Engineer: The site on this Clostridiaceae acylphosphatase mixes exposed strand backbone, hydrophobic side chains and charges. How does a nanobody cover the greasy parts while satisfying the polar ones?

The target is: MVRDFFIIKGYVQGVGFRYFVSYTAKLYDLTGWIKNCDDGSVQMEAQGKKDSLEEFINKIKIGNGFCEIEDIFINEIKPVKNERNFKIIY

The starting nanobody is: QVQLVESGGGSVQAGGSLRLSCAASGSISSFKAVGWFRQAPGKEREGVAALIISDGIPYYADSVKGRFTVSLDNAKNTVYLQMNSLKPEDTALYYCAAARSFYGRINSPSDYAYWGQGTQVTVSA

Predicted complex (target, then binder):
């Protein structure tokens, strides 16, 4: 199990991006969270099997066709225990 | 064209401190990230610390957390790496690097297009 933290910059709020990410995370059996930040960026954490997380990252880089991703910053963080869902946080 | 120049390297005994500087010839605020990397002889270059310029959010490798601090002085167009409680395993050539776009892991060298020449840090037992 690996866990990554993401900071995603660009035109990524108000374009269905968080719902796209949440749906995609569930398809890859990932747990974690995603939120909009006040500066217009999106932050998220995603946890699961290494190969699934790598495939998820590749899908996120492509986007949903409505967002314009300028930058993605990713760093590995310590996994958490007993996380069972992927949540959108407000 | 942007040049990055590191300074502040040297020799210290274990437990000592050094502060590295990375001065940019162009505006450092034009970058998305600035990172510090190090390479010991016979080892791969590894990410040590980084700073996301727009938010000031830092990253640290686990091996240096609590000992190293990255910071930015916009007025001096300089990024610093404060290194405390130095250990012999911190001995390496330290590089400053910068990126104008970022699509990947903050500690990977692959998105950093601009590199300094490096400054040597040597920590004796």
């Amino acid at each position: 199990m690996v866990r990554d933290f993401f900071i995603i910059k660009g035109y990524v709020q108000g374009v269905g991006f968080r719902y796209f990410v949440s749906y995609t995370a569930k398809l890859y059996d990932l747990t974690g969270w995603i939120k909009n930040c006040d500066d217009g960026s999106v932050q998220m954490e995603a946890q699961g099997k290494k190969d699934s997380l790598e495939e998820f990252i590749n899908k996120i880089k492509i986007g949903n066709g409505f967002c314009e991703i300028e930058d993605i910053f990713i760093n590995e963080i310590k996994p958490v225990k007993n996380e069972r869902n992927f949540k959108i946080i407000y | 064209q942007v040049q990055l120049v590191e300074s502040g390297g040297g020799s210290v005994q274990a437990g000592g401190s050094l502060r590295l500087s990375c001065a940019a010839s162009g505006s450092i605020s034009s970058f998305k990230a600035v990172g510090w990397f190090r390479q010991a002889p016979g080892k791969e270059r590894e990410g040590v610390a980084a700073l996301i310029i727009s938010d000031g959010i830092p990253y640290y490798a686990d091996s240096v957390k609590g000992r190293f601090t990255v910071s930015l002085d916009n007025a001096k167009n300089t990024v610093y790496l404060q290194m405390n409680s130095l250990k012999p395993e911190d001995t390496a050539l330290y590089y400053c690097a910068a990126a104008r776009s970022f699509y990947g892991r903050i500690n990977s060298p692959s998105d950093y297009a601009y590199w300094g020449q490096g400054t040597q840090v040597t920590v004796s037992a």

Analyst: It begins with CDR3 hydrogen-bonding along a target strand at Ile72 and Ile74, while all three CDRs gather around target Phe73. Every structure and binding change here is a model's prediction, not a laboratory measurement. Numbering is sequential along each chain, not an antibody scheme. Substituted residues are the binder's, and their contact partners are the target's.

Engineer: Take K32S+A33I+Y103L+I106V. In CDR1, Lys32 salt-bridges to Asp71 and meets Phe73, which Ala33 grazes. In CDR3, Tyr103 lies against Lys61, Ile69, Glu70 and Ile72, and Ile106 against Phe73.

Analyst: Predicted affinity is higher, making this the best design so far. Ser32 hydrogen-bonds to Asp71, Ile33 and Val106 contact Phe73, and Leu103 nestles against Lys61, Asp71 and Ile72. Binder Ser101 gains a bond to Glu70's backbone. Fuller coverage of Phe73 may help, though no substitution is isolated.

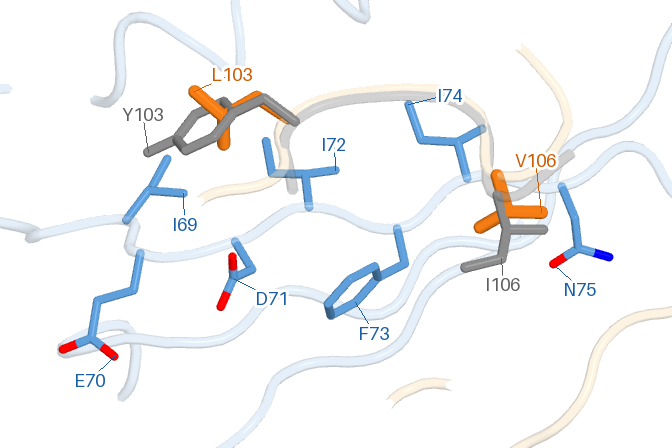
Y103L and I106V beside target Ile69 to Asn75, with old side chains gray, new ones orange and target residues blue. These views use one predicted model apiece and draw its polar contacts as dashes; the description keeps to bonds found in a majority of the models.

Engineer: From there, D55K+G104R? Asp55 in CDR2 pairs with Lys9, near Asp39; Gly104 makes backbone bonds to Ile72 and Ile74.

Analyst: It is a far poorer predicted binder, with no reliable placement. Lys55 could repel Lys9, and arginine may crowd the paired strands.

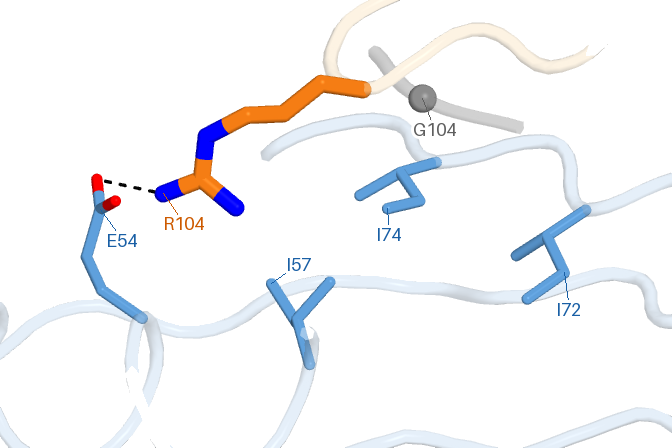
G104R with target Glu54, Ile57, Ile72 and Ile74.

Engineer: What about S32I+I33S+Y59H+R105K? Ser32 bonds to Asp71, Ile33 covers Phe73, Tyr59 rests on Asn75, and Arg105 salt-bridges to Asp4 and Glu54.

Analyst: The calculation strongly disfavors it, and its position is uncertain. Swapping CDR1's polar and hydrophobic side chains plausibly mismatches both partners.

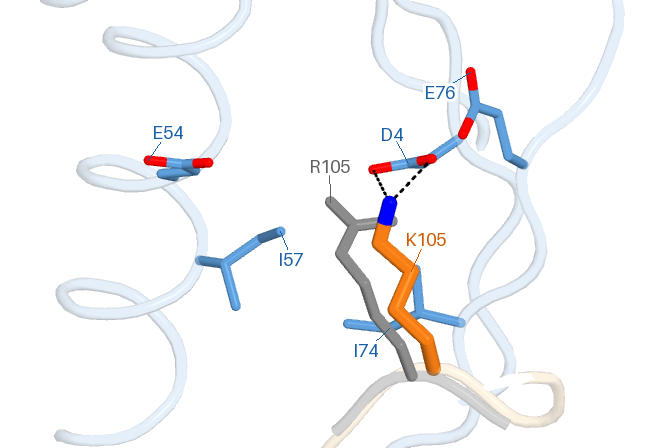
R105K with target Asp4, Glu54 and Ile74.

Engineer: And L103G+G104D? Leu103 contacts Lys61, Asp71 and Ile72, while Gly104 pairs with the strand.

Analyst: Predicted affinity is much lower. Both keep their backbone bonds, but leucine's packing and binder Ser101's bond disappear. Backbone pairing alone seems insufficient.

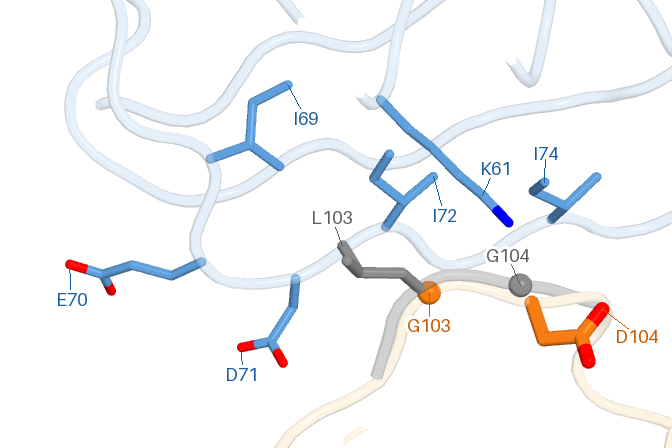
L103G and G104D with target Lys61, Ile72 and Ile74.

Engineer: Consider I52L+L103I+G104T+V106L. Ile52 and Val106 flank Phe73, Leu103's backbone bonds to Lys61, and Gly104's to the strand.

Analyst: This is a much poorer predicted binder. Phe73 stays covered, but the binder loses hydrogen bonds from positions 32, 101 and 103. Branching close to the backbone at 103 and 104 may shift the loop.

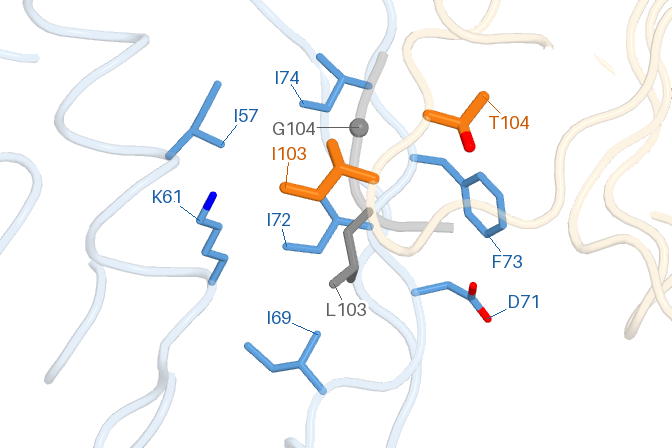
L103I and G104T with target Lys61, Ile72 and Ile74.

Engineer: How does S101K+R105Y fare? Ser101 bonds to Glu70's backbone; Arg105 has its salt bridges and lies on Ile74.

Analyst: The calculation favors it, so it becomes the best design so far. Lys101 leans on Glu70. Tyr105 hydrogen-bonds to Asp4 and covers Ile57 and Ile74. A ring with a polar tip probably suits this mixed patch, although either substitution could be responsible.

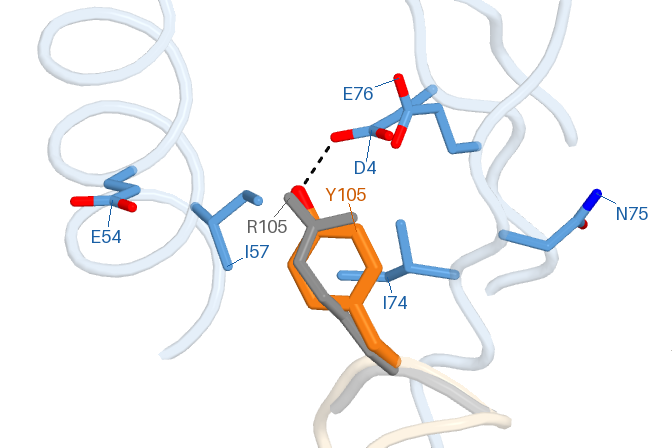
R105Y with target Asp4, Glu54, Ile57 and Ile74.

Engineer: On that background, I52L+D55N+F102L+L103R? Ile52 and Phe102 touch Phe73, Asp55 pairs with Lys9, and Leu103 sits against Ile72.

Analyst: Predicted affinity is lower. Both new leucines reach Phe73, but Asn55 has no lasting partner. Arg103 trades packing for bonds to the backbone of Ile69 and Glu70, and binder Lys101 leaves Glu70. The added bonds apparently do not repay these losses.

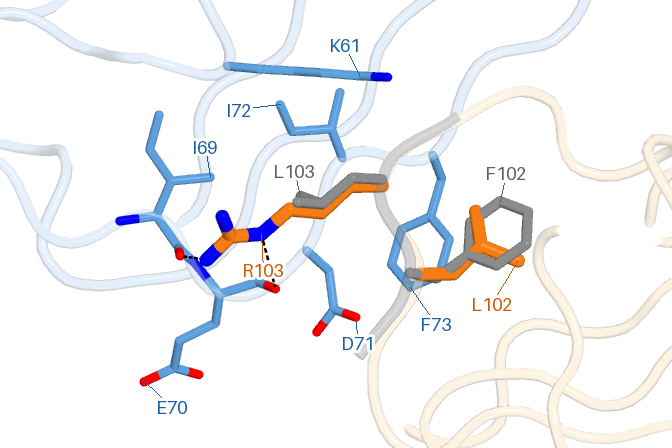
L103R and F102L with target Lys61 and Ile69 to Phe73.

Engineer: What of S32K+L103H? Ser32 bonds to Asp71; Leu103 lies against Lys61, Asp71 and Ile72.

Analyst: It is a poorer predicted binder. Lys32 restores the original salt bridge and His103 bonds to Glu70's backbone, but packing against Lys61 and Ile72 goes, as does binder Lys101's contact. Nonpolar coverage may matter more here than polar links.

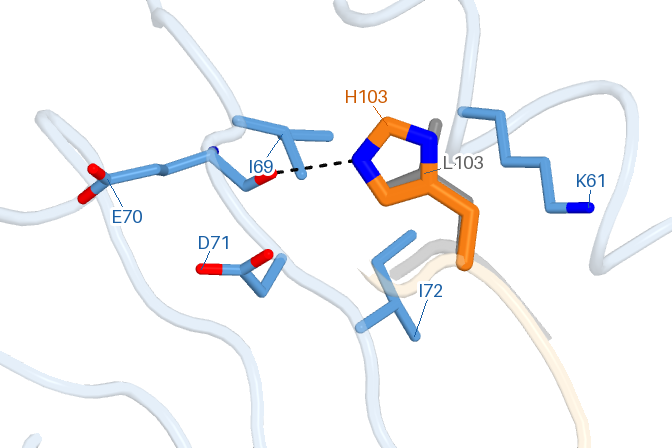
L103H with target Lys61, Glu70 and Ile72.

Engineer: Then S32R+I52A+F102Y+G104Y? Ser32, Ile52 and Phe102 surround Phe73, and Gly104 pairs with the strand.

Analyst: It is heavily disfavored by the calculation, without a dependable binding mode. Alanine may leave a gap beside Phe73, and tyrosine may not fit at 104.

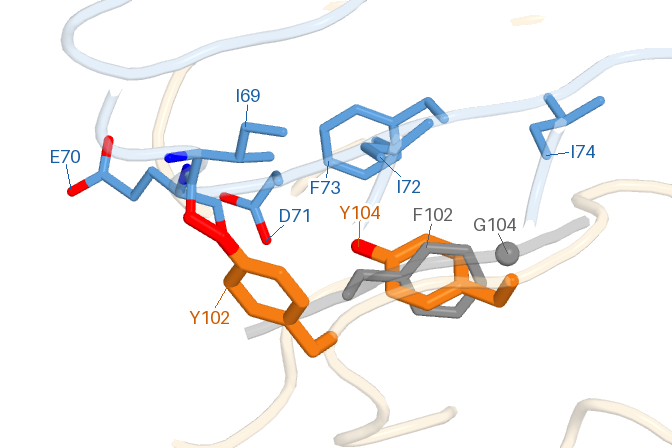
F102Y and G104Y with target Ile69 to Ile74.

Engineer: Take I33M+I57R+K101I+G104R. Ile33 meets Phe73, binder Ile57 grazes Ile7, Lys101 touches Glu70, and Gly104 bonds to Ile72 and Ile74.

Analyst: Predicted affinity is far lower, and the complex is poorly defined. Arg104 is again a suspect, though again it has company.

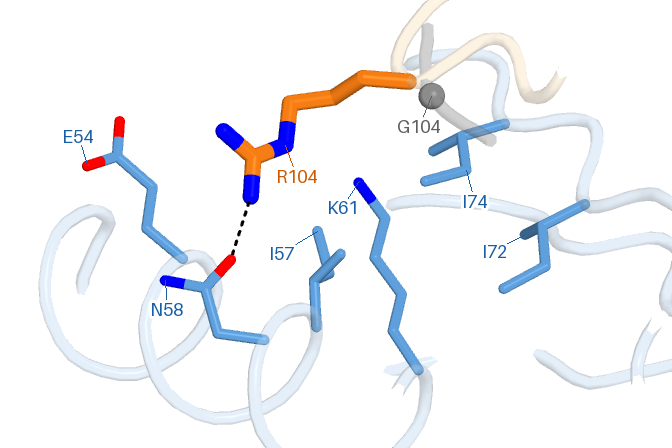
G104R with target Ile57, Lys61, Ile72 and Ile74.

Engineer: And S32Y+I33M+Y59L+Y105S? Ser32 and Ile33 adjoin Phe73, Tyr59 meets Asn75, and Tyr105 spans Asp4, Ile57 and Ile74.

Analyst: The calculation strongly disfavors it and settles on no trustworthy arrangement. Serine is probably too short to cover tyrosine's patch.

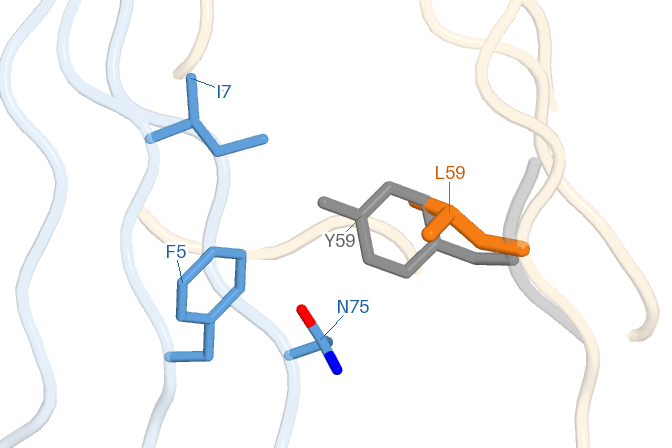
Y59L, laid onto the earlier design's pose, with target Phe5, Ile7 and Asn75.

Engineer: What about Y59I+F102Y+L103I+Y105W? The existing residues contact Asn75, Phe73, Lys61 and Asp4 respectively, among others.

Analyst: It is a far poorer predicted binder. Ile59, Tyr102 and Trp105 preserve their predecessors' contacts, whereas Ile103 keeps only Ile72. Losing Lys61 suggests that leucine's shape matters as well as its hydrophobicity.

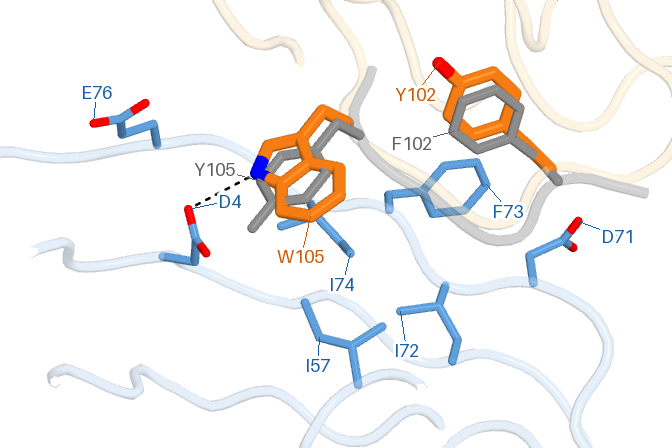
Y105W and F102Y with target Asp4, Ile57, Phe73 and Ile74.

Engineer: Consider S32D+Y59R+L103G+Y105M. Ser32 bonds to Asp71, Tyr59 meets Asn75, Leu103 covers Ile72, and Tyr105 bonds to Asp4.

Analyst: Predicted affinity is much lower, with no convincing docking. Asp32 could repel Asp71, while glycine cannot pack and methionine lacks the hydroxyl.

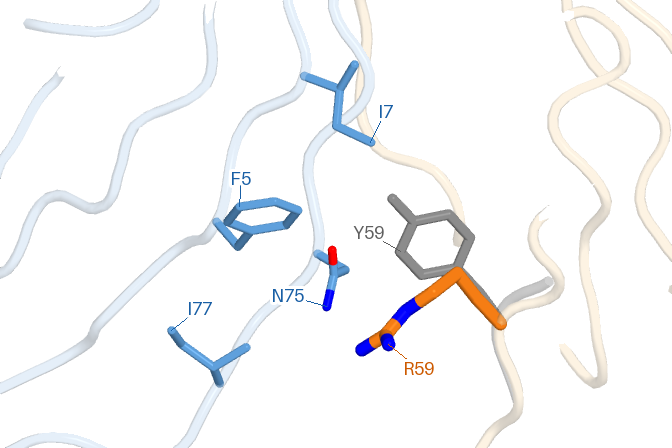
Y59R, laid onto the earlier design's pose, with target Phe5, Ile7 and Asn75.

Engineer: How about S32A+I52S+I57S+F102Y? Ser32 bonds to Asp71, Ile52 and Phe102 contact Phe73, and binder Ile57 brushes Ile7.

Analyst: The calculation disfavors it by a wide margin. Ala32 loses the hydrogen bond, but the other contacts persist, so they explain little. Ser52 may shield Phe73 less well.

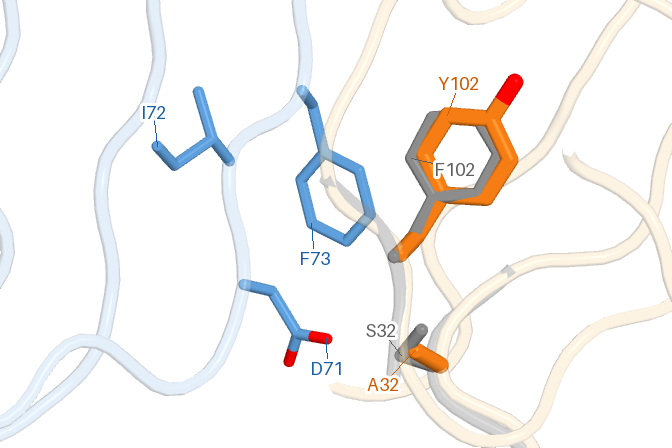
F102Y and S32A with target Asp71, Ile72 and Phe73.

Engineer: And I33E+S54T+D55N+L103R? Ile33 covers Phe73, Ser54 skims Lys9, Asp55 pairs with that lysine, and Leu103 meets Ile72.

Analyst: This is a much poorer predicted binder, with an unresolved orientation. Putting charges against hydrophobic side chains while removing a salt bridge is probably costly.

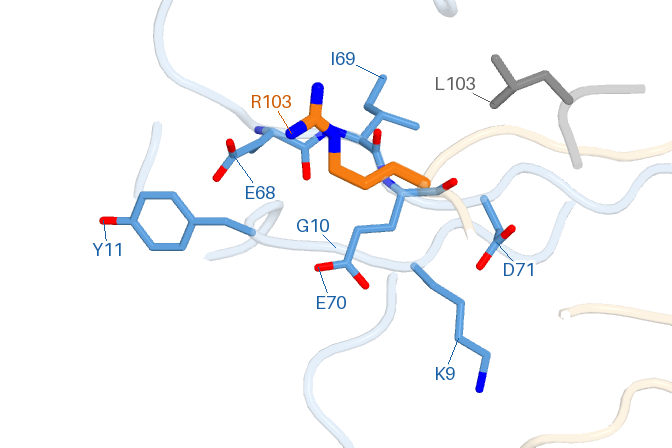
L103R, laid onto the earlier design's pose, with target Ile69, Glu70 and Asp71.

Engineer: What of D55Y+K101H+L103M+G104V? Asp55 pairs with Lys9, Lys101 touches Glu70, Leu103 bonds to Lys61, and Gly104 to the strand.

Analyst: Predicted affinity is far lower. Tyr55 lies on Lys9 without a salt bridge, His101 only brushes Asp71, and Met103 moves toward Ile57 and Ile74. Val104 reaches Phe73, while binder Phe102 loses both that ring and its Asp71 bond. Valine may be displacing the loop.

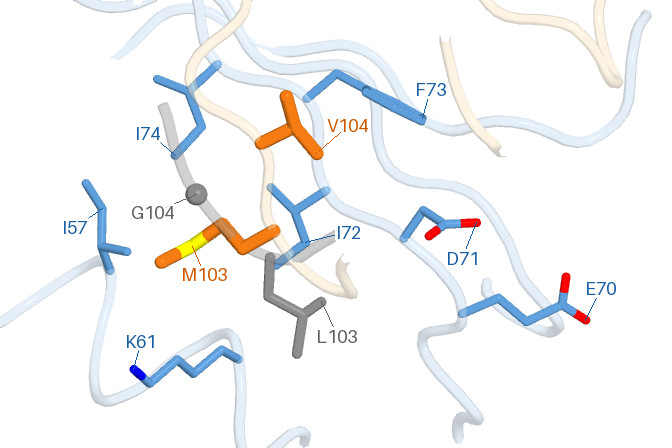
L103M and G104V with target Ile57, Lys61 and Ile72 to Ile74.

Engineer: Which design stands best overall?

Analyst: The one carrying K32S+A33I+S101K+Y103L+R105Y+I106V. It is a far better predicted binder than the start, with a confidently modelled interface.

Its sequence is: QVQLVESGGGSVQAGGSLRLSCAASGSISSFSIVGWFRQAPGKEREGVAALIISDGIPYYADSVKGRFTVSLDNAKNTVYLQMNSLKPEDTALYYCAAARKFLGYVNSPSDYAYWGQGTQVTVSA

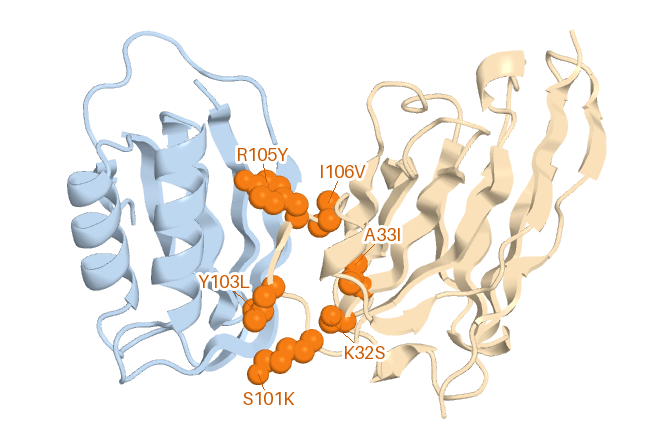
The final complex, target pale blue and binder pale orange, with side chains that differ from the start as orange spheres.

Engineer: So what does this target want?

Analyst: The predictions favor a CDR3 that pairs its backbone with target Ile72 and Ile74 through binder positions 102, 104 and 106. Around target Phe73, they favor hydrophobic side chains: Ile33, Ile52, Phe102 and Val106. Leu103 suits the surface between target Lys61 and Ile72, and Tyr105 covers target Ile57 and Ile74 while bonding to Asp4. At the rim, binder Ser32, Asp55, Tyr59 and Lys101 meet target Asp71, Lys9, Asn75 and Glu70 respectively.

The calculation disfavors every candidate that replaces Gly104, Leu103 or Asp55. So avoid side chains at 104, polar or beta-branched ones at 103, and loss of the acid at 55. Because substitutions always come in groups, these preferences remain inferences.